A minibinder against the strand and helix of an Fe-S oxidoreductase

The binder covers a surface of a Terrabacteria group Fe-S oxidoreductase formed by an exposed β-strand edge and a neighboring helix, with acidic side chains on and around both. The binder itself is a 63-residue miniprotein. All structures described here are computed models, and all binding outcomes are predictions drawn from them rather than measurements.

Target sequence: MQLGTRWVVGQAPPQTLPDIVVTAIGDVERDLAAIGTATADWRWTLTWLEGKPVLELDDGTTISYRPDEDAASITQPQGRVEGEDDDDWG

Starting binder sequence: QPAPFSITLTLRRNKNGEFSAVELSVTLEDESPEALREFWRQLRRFFRLYRRYRAKIEAAKAQ

The two are predicted to dock like this:
Amino acid sequence: MQLGTRWVVGQAPPQTLPDIVVTAIGDVERDLAAIGTATADWRWTLTWLEGKPVLELDDGTTISYRPDEDAASITQPQGRVEGEDDDDWG
Amino acid sequence: QPAPFSITLTLRRNKNGEFSAVELSVTLEDESPEALREFWRQLRRFFRLYRRYRAKIEAAKAQ
């Protein structure tokens, strides 16, 4: 079993990734830098689901690639709602 | 059990390897002030990405 590959924001992604995915990584990183996000400690995690690459950034941003459509999707999966401090009552 | 919101940007290439479509899809299930603030914060981020890909698509059409 190969462990999921992880690397720090700003580092070159694994060469096994399709170039559309590499482009998406760079654009996400550029956008985070443009808004001043402190990403020095953030890492990407690459996993392979059914032979397709899935990447997750430490903030929950996910990149997936569908080869049959030559399409990449960037998703922010959800906001944090459950466990808000004001929701302790119930 | 739906998530409070989800934002997805999908980028597709044509057979020549050029960006040909960019789509932005959102769902919003929780309209509490906290969820809305986070939703708008993330939506602004994704809209900047969307504009970047739109520019690439328009540049490819000009060639």
């Amino acid at each position: 079993m190969q462990l999921g590959t992880r690397w720090v924001v700003g580092q070159a992604p694994p060469q096994t990734l399709p170039d559309i995915v590499v482009t998406a990584i760079g654009d996400v990183e550029r956008d985070l830098a443009a808004i001043g996000t402190a990403t020095a400690d953030w890492r990407w995690t690459l996993t392979w689901l059914e032979g397709k690459p899935v990447l997750e950034l430490d903030d929950g941003t996910t990149i997936s690639y569908r080869p049959d459509e030559d399409a990449a999707s960037i998703t922010q999966p959800q906001g944090r709602v459950e466990g808000e401090d004001d929701d302790d009552w119930g | 059990q739906p998530a409070p919101f989800s934002i997805t940007l999908t980028l597709r290439r044509n057979k020549n390897g050029e960006f040909s479509a960019v789509e932005l899809s959102v769902t919003l299930e929780d309209e509490s002030p906290e969820a809305l603030r986070e939703f708008w914060r993330q939506l602004r981020r994704f809209f900047r990405l969307y504009r970047r890909y739109r520019a690439k698509i328009e540049a490819a059409k000009a060639q």

In the starting model, I7, L9, L11 and R13 of the binder's first strand form backbone hydrogen bonds with target Q76, I74, A72 and D70, respectively. The binder's helix lays F46 over that target strand and directs R45, R48 and K56 toward target aspartates. Each variant is built on and compared with the template, the best design so far, which is initially this starting sequence. Changes always refer to the binder, and target residues are identified as such.

Variant F5I+E34R behaves in the model as a compromised binder. F5, early in the first strand, rests against target Q78, whereas the smaller isoleucine finds no steady partner. In the helix, R34 only grazes target V81, where E34 made no lasting contact. R45 also loses its links to target D59 and T61, so the cost may extend beyond the changed sites.

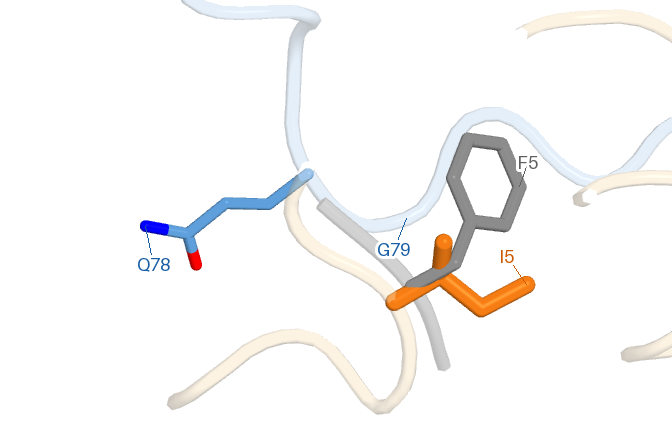
F5I near target Q78 and G79, with the old side chain in gray, the new one in orange and target residues in blue. Dashes in these pictures mark polar contacts in a single prediction; the text goes by what most predictions agree on, which may be fewer bonds.

Given S6F+L28V, the model expects improved binding, and this variant becomes the template. The contacts do not explain the gain. F6 skims target T75 and Q76 much as serine did, position 28 on the second strand has no steady target contact with either side chain, and F5 loses its packing against target Q78.

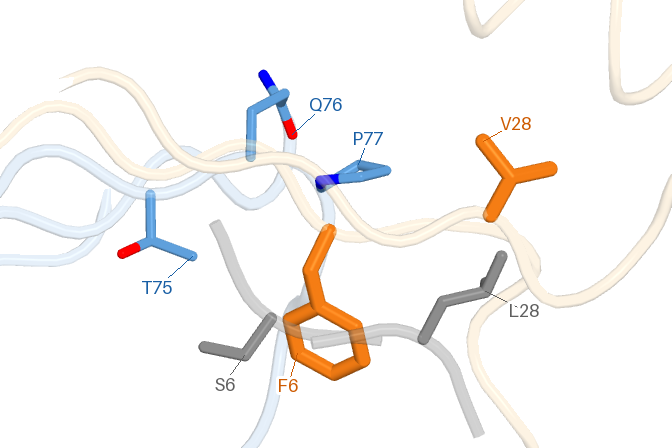
S6F+L28V, shown with target T75, Q76 and P77.

Against the new template, A3P+Q42N is predicted to be worse. Proline in the N-terminal loop settles against target P77, which alanine only brushed, and the shorter amide at helix position 42 still meets target Q76. No lost contact accounts for the decline.

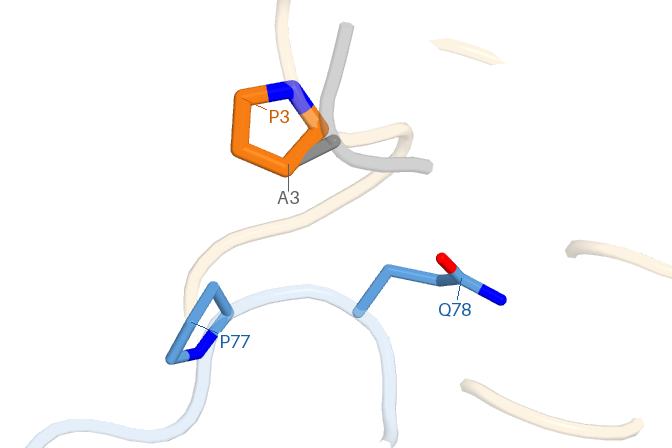
A3P beside target P77 and Q78.

Variant T10V+F46E is modeled as a severely compromised binder, with no reliable placement on the target. In the template, T10 hydrogen-bonds to target S73 and F46 covers target I74, T75 and Q76. Valine lacks the hydroxyl, and glutamate puts a charge where a nonpolar ring was packed; either could undermine the interface.

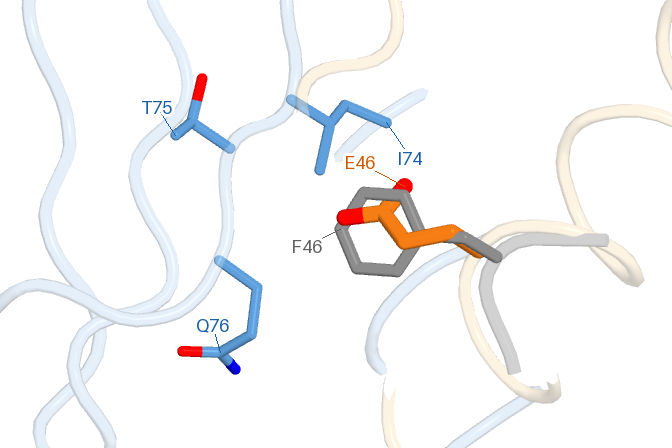
F46E with target I74, T75 and Q76, the variant overlaid on the template's pose.

With R13L+L49I, the expected binding is greatly diminished. Leucine at strand position 13 keeps the backbone bond to target D70 and the contact with target I20, but cannot form arginine's salt bridges to target D19 and D70. The bridge from R12 to target E69 disappears too. Since I49 in the helix retains target D27 and adds target D31, the lost charge pairs seem the likelier cause.

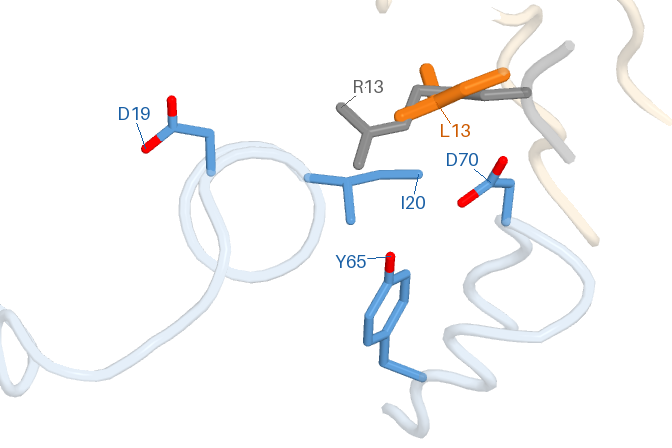
R13L among target D19, I20, Y65 and D70.

Relative to the template, L11R+R48T is predicted to be far worse, and its bound arrangement is uncertain. L11 normally pairs with the backbone of target A72, where a long, charged side chain may be hard to accommodate. Threonine removes the salt bridge from R48 to target D31 and is also a poorer helix former. The two effects cannot be separated here.

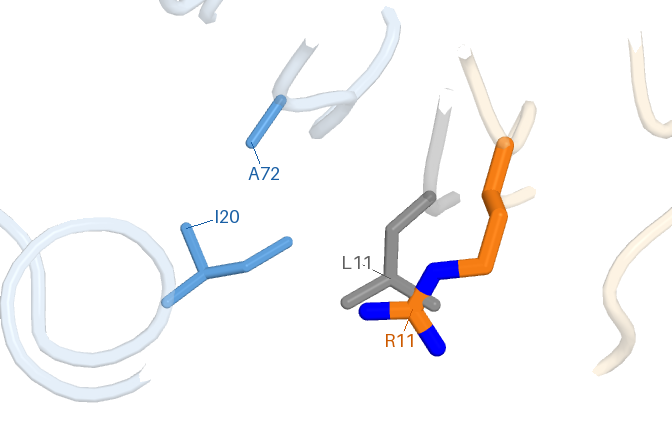
L11R with target I20 and A72, the variant superimposed on the template's pose.

Variant R12I+R48F behaves computationally as roughly equivalent to the template, which is retained. Salt bridges to target E69 and D31 are lost, leaving I12 with only glancing contacts and F48 against target I35. New packing by R45, L49 and R52 along the target helix may compensate.

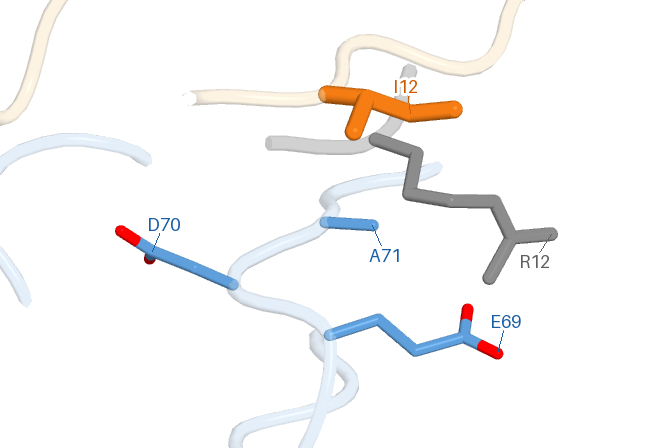
R12I near target E69, D70 and A71.

Given I7H+R45N, the model expects much weaker binding. H7 preserves the backbone bond to target Q76. N45 lies against target I35 but, being short and neutral, gives up arginine's salt bridges to target D31 and D59 and its hydrogen bond to target T61. Q42 and F46 also lose packing on the target strand, so either change could contribute.

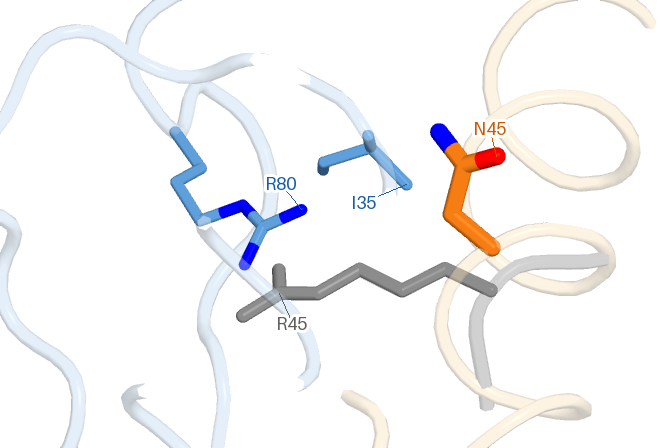
R45N with target I35 and R80, the previous binder overlaid on the new pose.

The prediction for F5W+R13L is far worse than for the template. Tryptophan packs against target Q76 and P77, which F5 only grazes in this template, while L13 again forfeits the bridges to target D19 and D70. A second large decline with a different accompanying change strengthens the inference that R13 matters.

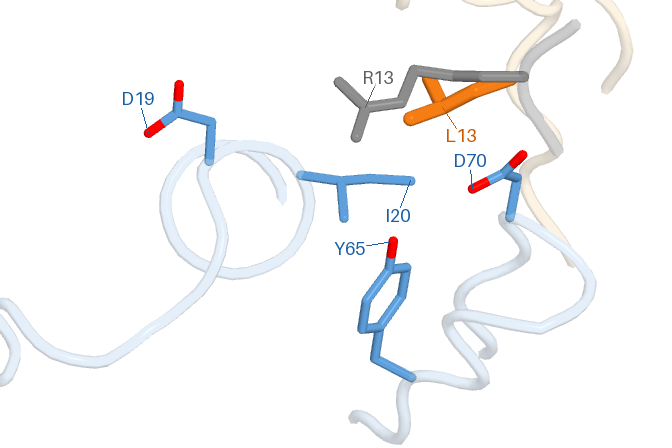
R13L in this variant, with target D19, I20, Y65 and D70.

Variant R13H+F46H appears in the model as a badly compromised binder. H13 touches target D19 and I20, but this shorter, mostly uncharged residue forms neither salt bridge. H46 keeps target Q76 while exchanging the rest of phenylalanine's packing for a hydrogen bond to the backbone of target I74. That new bond apparently cannot offset the combined losses.

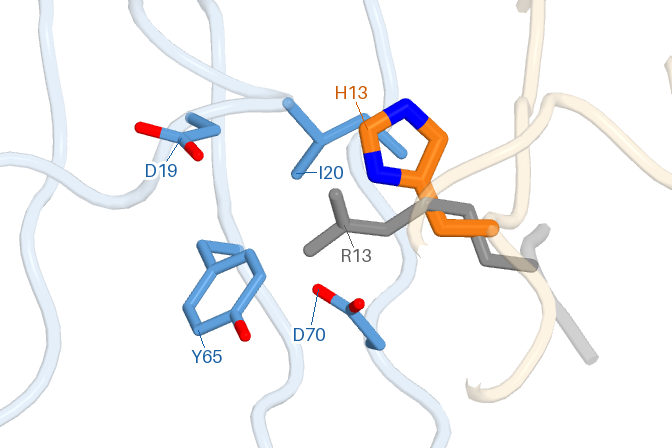
R13H among target D19, I20, Y65 and D70.

For F5Y+R48E, the expected binding is essentially unaltered, and the template stays. Tyrosine makes fuller contact with target Q76 and P77. E48 loses the salt bridge to target D31, but R52, a helical turn away, takes it over, which may explain why the charge reversal is tolerated.

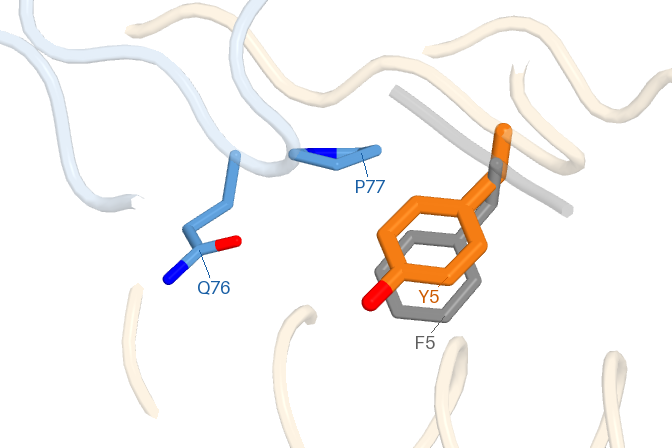
F5Y beside target Q76 and P77.

Set against the template, E29I+R52V is predicted to be better, and both changes are carried forward. In the helix, R52 lies near the like charge of target R30, whereas valine is neutral and merely brushes target D27. Relief of repulsion is a plausible reason. Loop position 29 has no steady target contact before or after, though an indirect contribution remains possible.

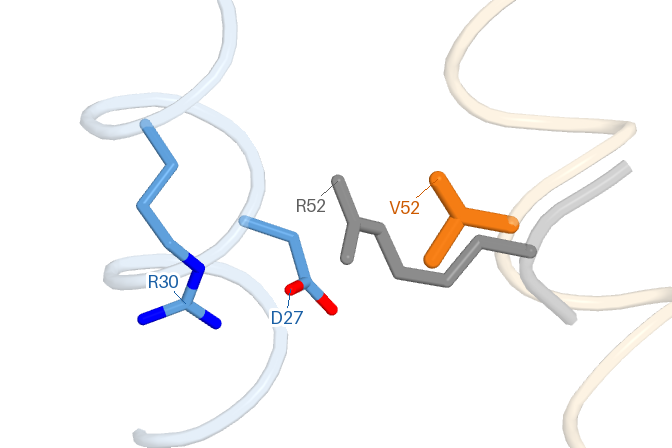
R52V near target D27 and R30.

Variant F6I+R48A is modeled as a poorer binder. In the current template F6 rests on target P77, a favorable kind of pairing between an aromatic ring and proline, and isoleucine hardly reaches it. Alanine loses the bridge to target D31. Earlier variants lose that bridge without a net cost, which points tentatively to position 6.

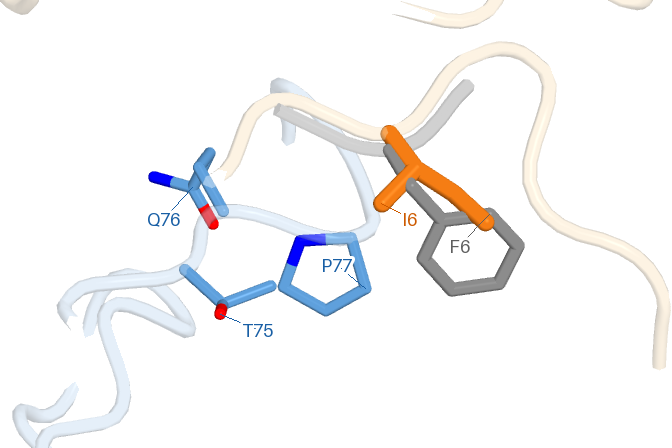
F6I alongside target T75, Q76 and P77.

Given F6E+V52R, the model expects diminished binding. Glutamate contacts target T75 instead of target P77, and the restored arginine packs against target D27 and R30, bringing the positive charges together again. Both the missing ring and the repulsion may count.

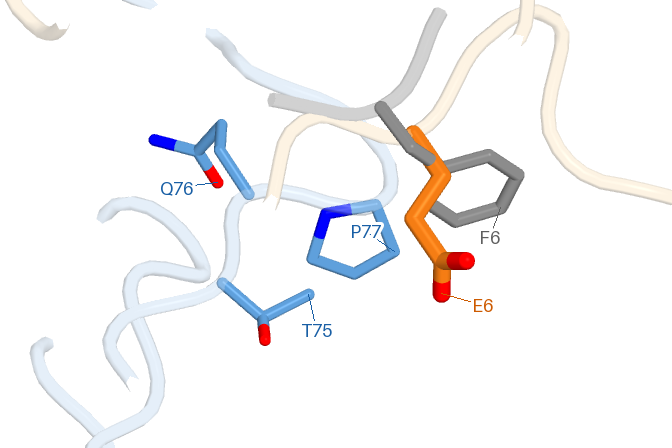
F6E alongside target T75, Q76 and P77.

Compared with the template, F5Y+Q42N is predicted to be far worse. Position 5 shifts from target Q78 to target Q76 and P77, while P4 loses its hold on target Q78 and F6 on target P77. N42 still meets target Q76. Since F5Y is tolerated alongside R48E on the earlier template, the decline may reflect Q42N, the rearranged N-terminal packing, or both.

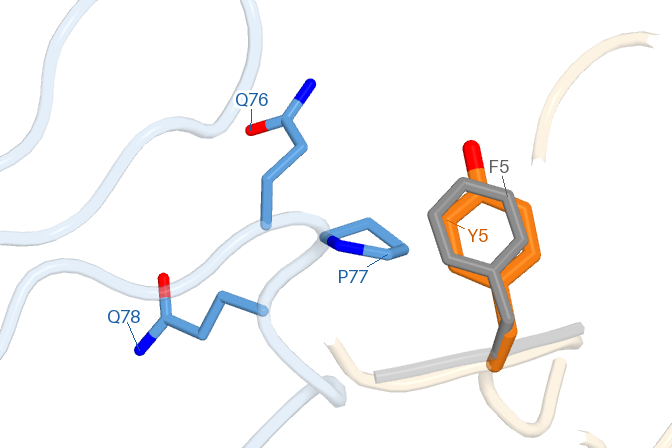
F5Y with target Q76, P77 and Q78.

Variant F6E+Q42N behaves in the model as a weakened binder. E6 again trades target P77 for target T75, and the shortened N42 scarcely reaches target Q76. L9 loses its packing on target I74, and added contacts from L49 and Y53 seem insufficient to compensate.

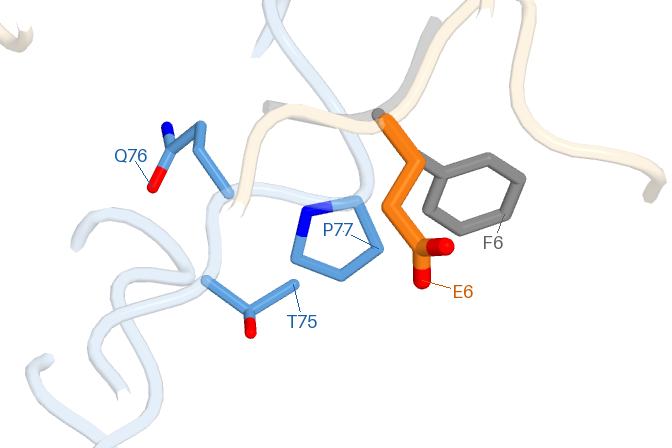
F6E in this variant, with target T75, Q76 and P77.

With Q42N+V52R, the expected binding is sharply diminished. N42 largely withdraws from target Q76, and R52 gains a salt bridge to target D27 but again sits near target R30. R45 also loses target D59 and T61 while gaining contact with target I35, which may help explain the size of the decline.

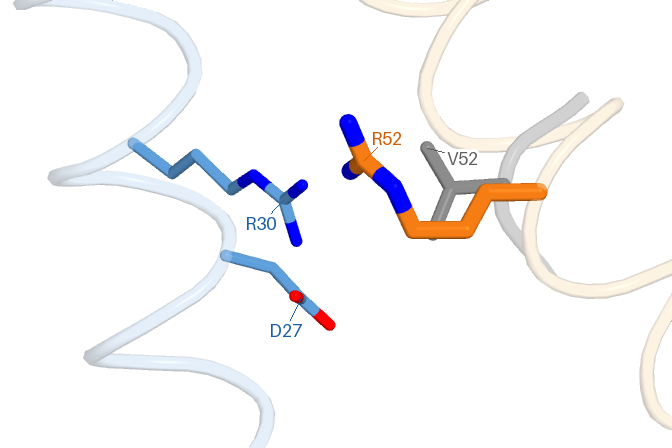
V52R near target D27 and R30.

The best design overall carries S6F+L28V+E29I+R52V. It is predicted to bind far better than the starting design, and its interface is modeled with confidence.

Final binder sequence: QPAPFFITLTLRRNKNGEFSAVELSVTVIDESPEALREFWRQLRRFFRLYRVYRAKIEAAKAQ

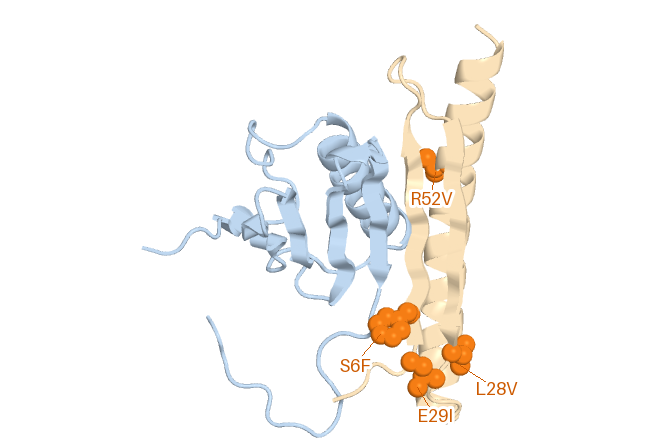
The final complex, with the target in pale blue, the binder in pale orange and side chains that differ from the start as orange spheres.

Because the changes come in pairs, preferences at single positions remain inferences. The predictions favor a binder strand paired with the target backbone through positions 7, 9, 11 and 13, with the hydroxyls of T8 and T10 facing target T75 and S73. They favor arginine at 13 for target D19 and D70, and at 45 for target D59 and T61. Phenylalanine suits position 46 over the target strand and position 6 beside target P77, while glutamine appears preferable at 42, since every variant with asparagine there fares worse. F19 and Y53, never varied, add aromatic contacts to the target helix.

Positive charge is not favored everywhere on this acidic surface. Positions 12 and 48 can give it up when other contacts form, and a small neutral residue appears preferable at 52, near target R30. The predictions argue against removing the arginines at 13 and 45, putting polar or charged side chains at 7, 11 or 46, and pursuing new contacts at position 5 at the expense of its neighbors.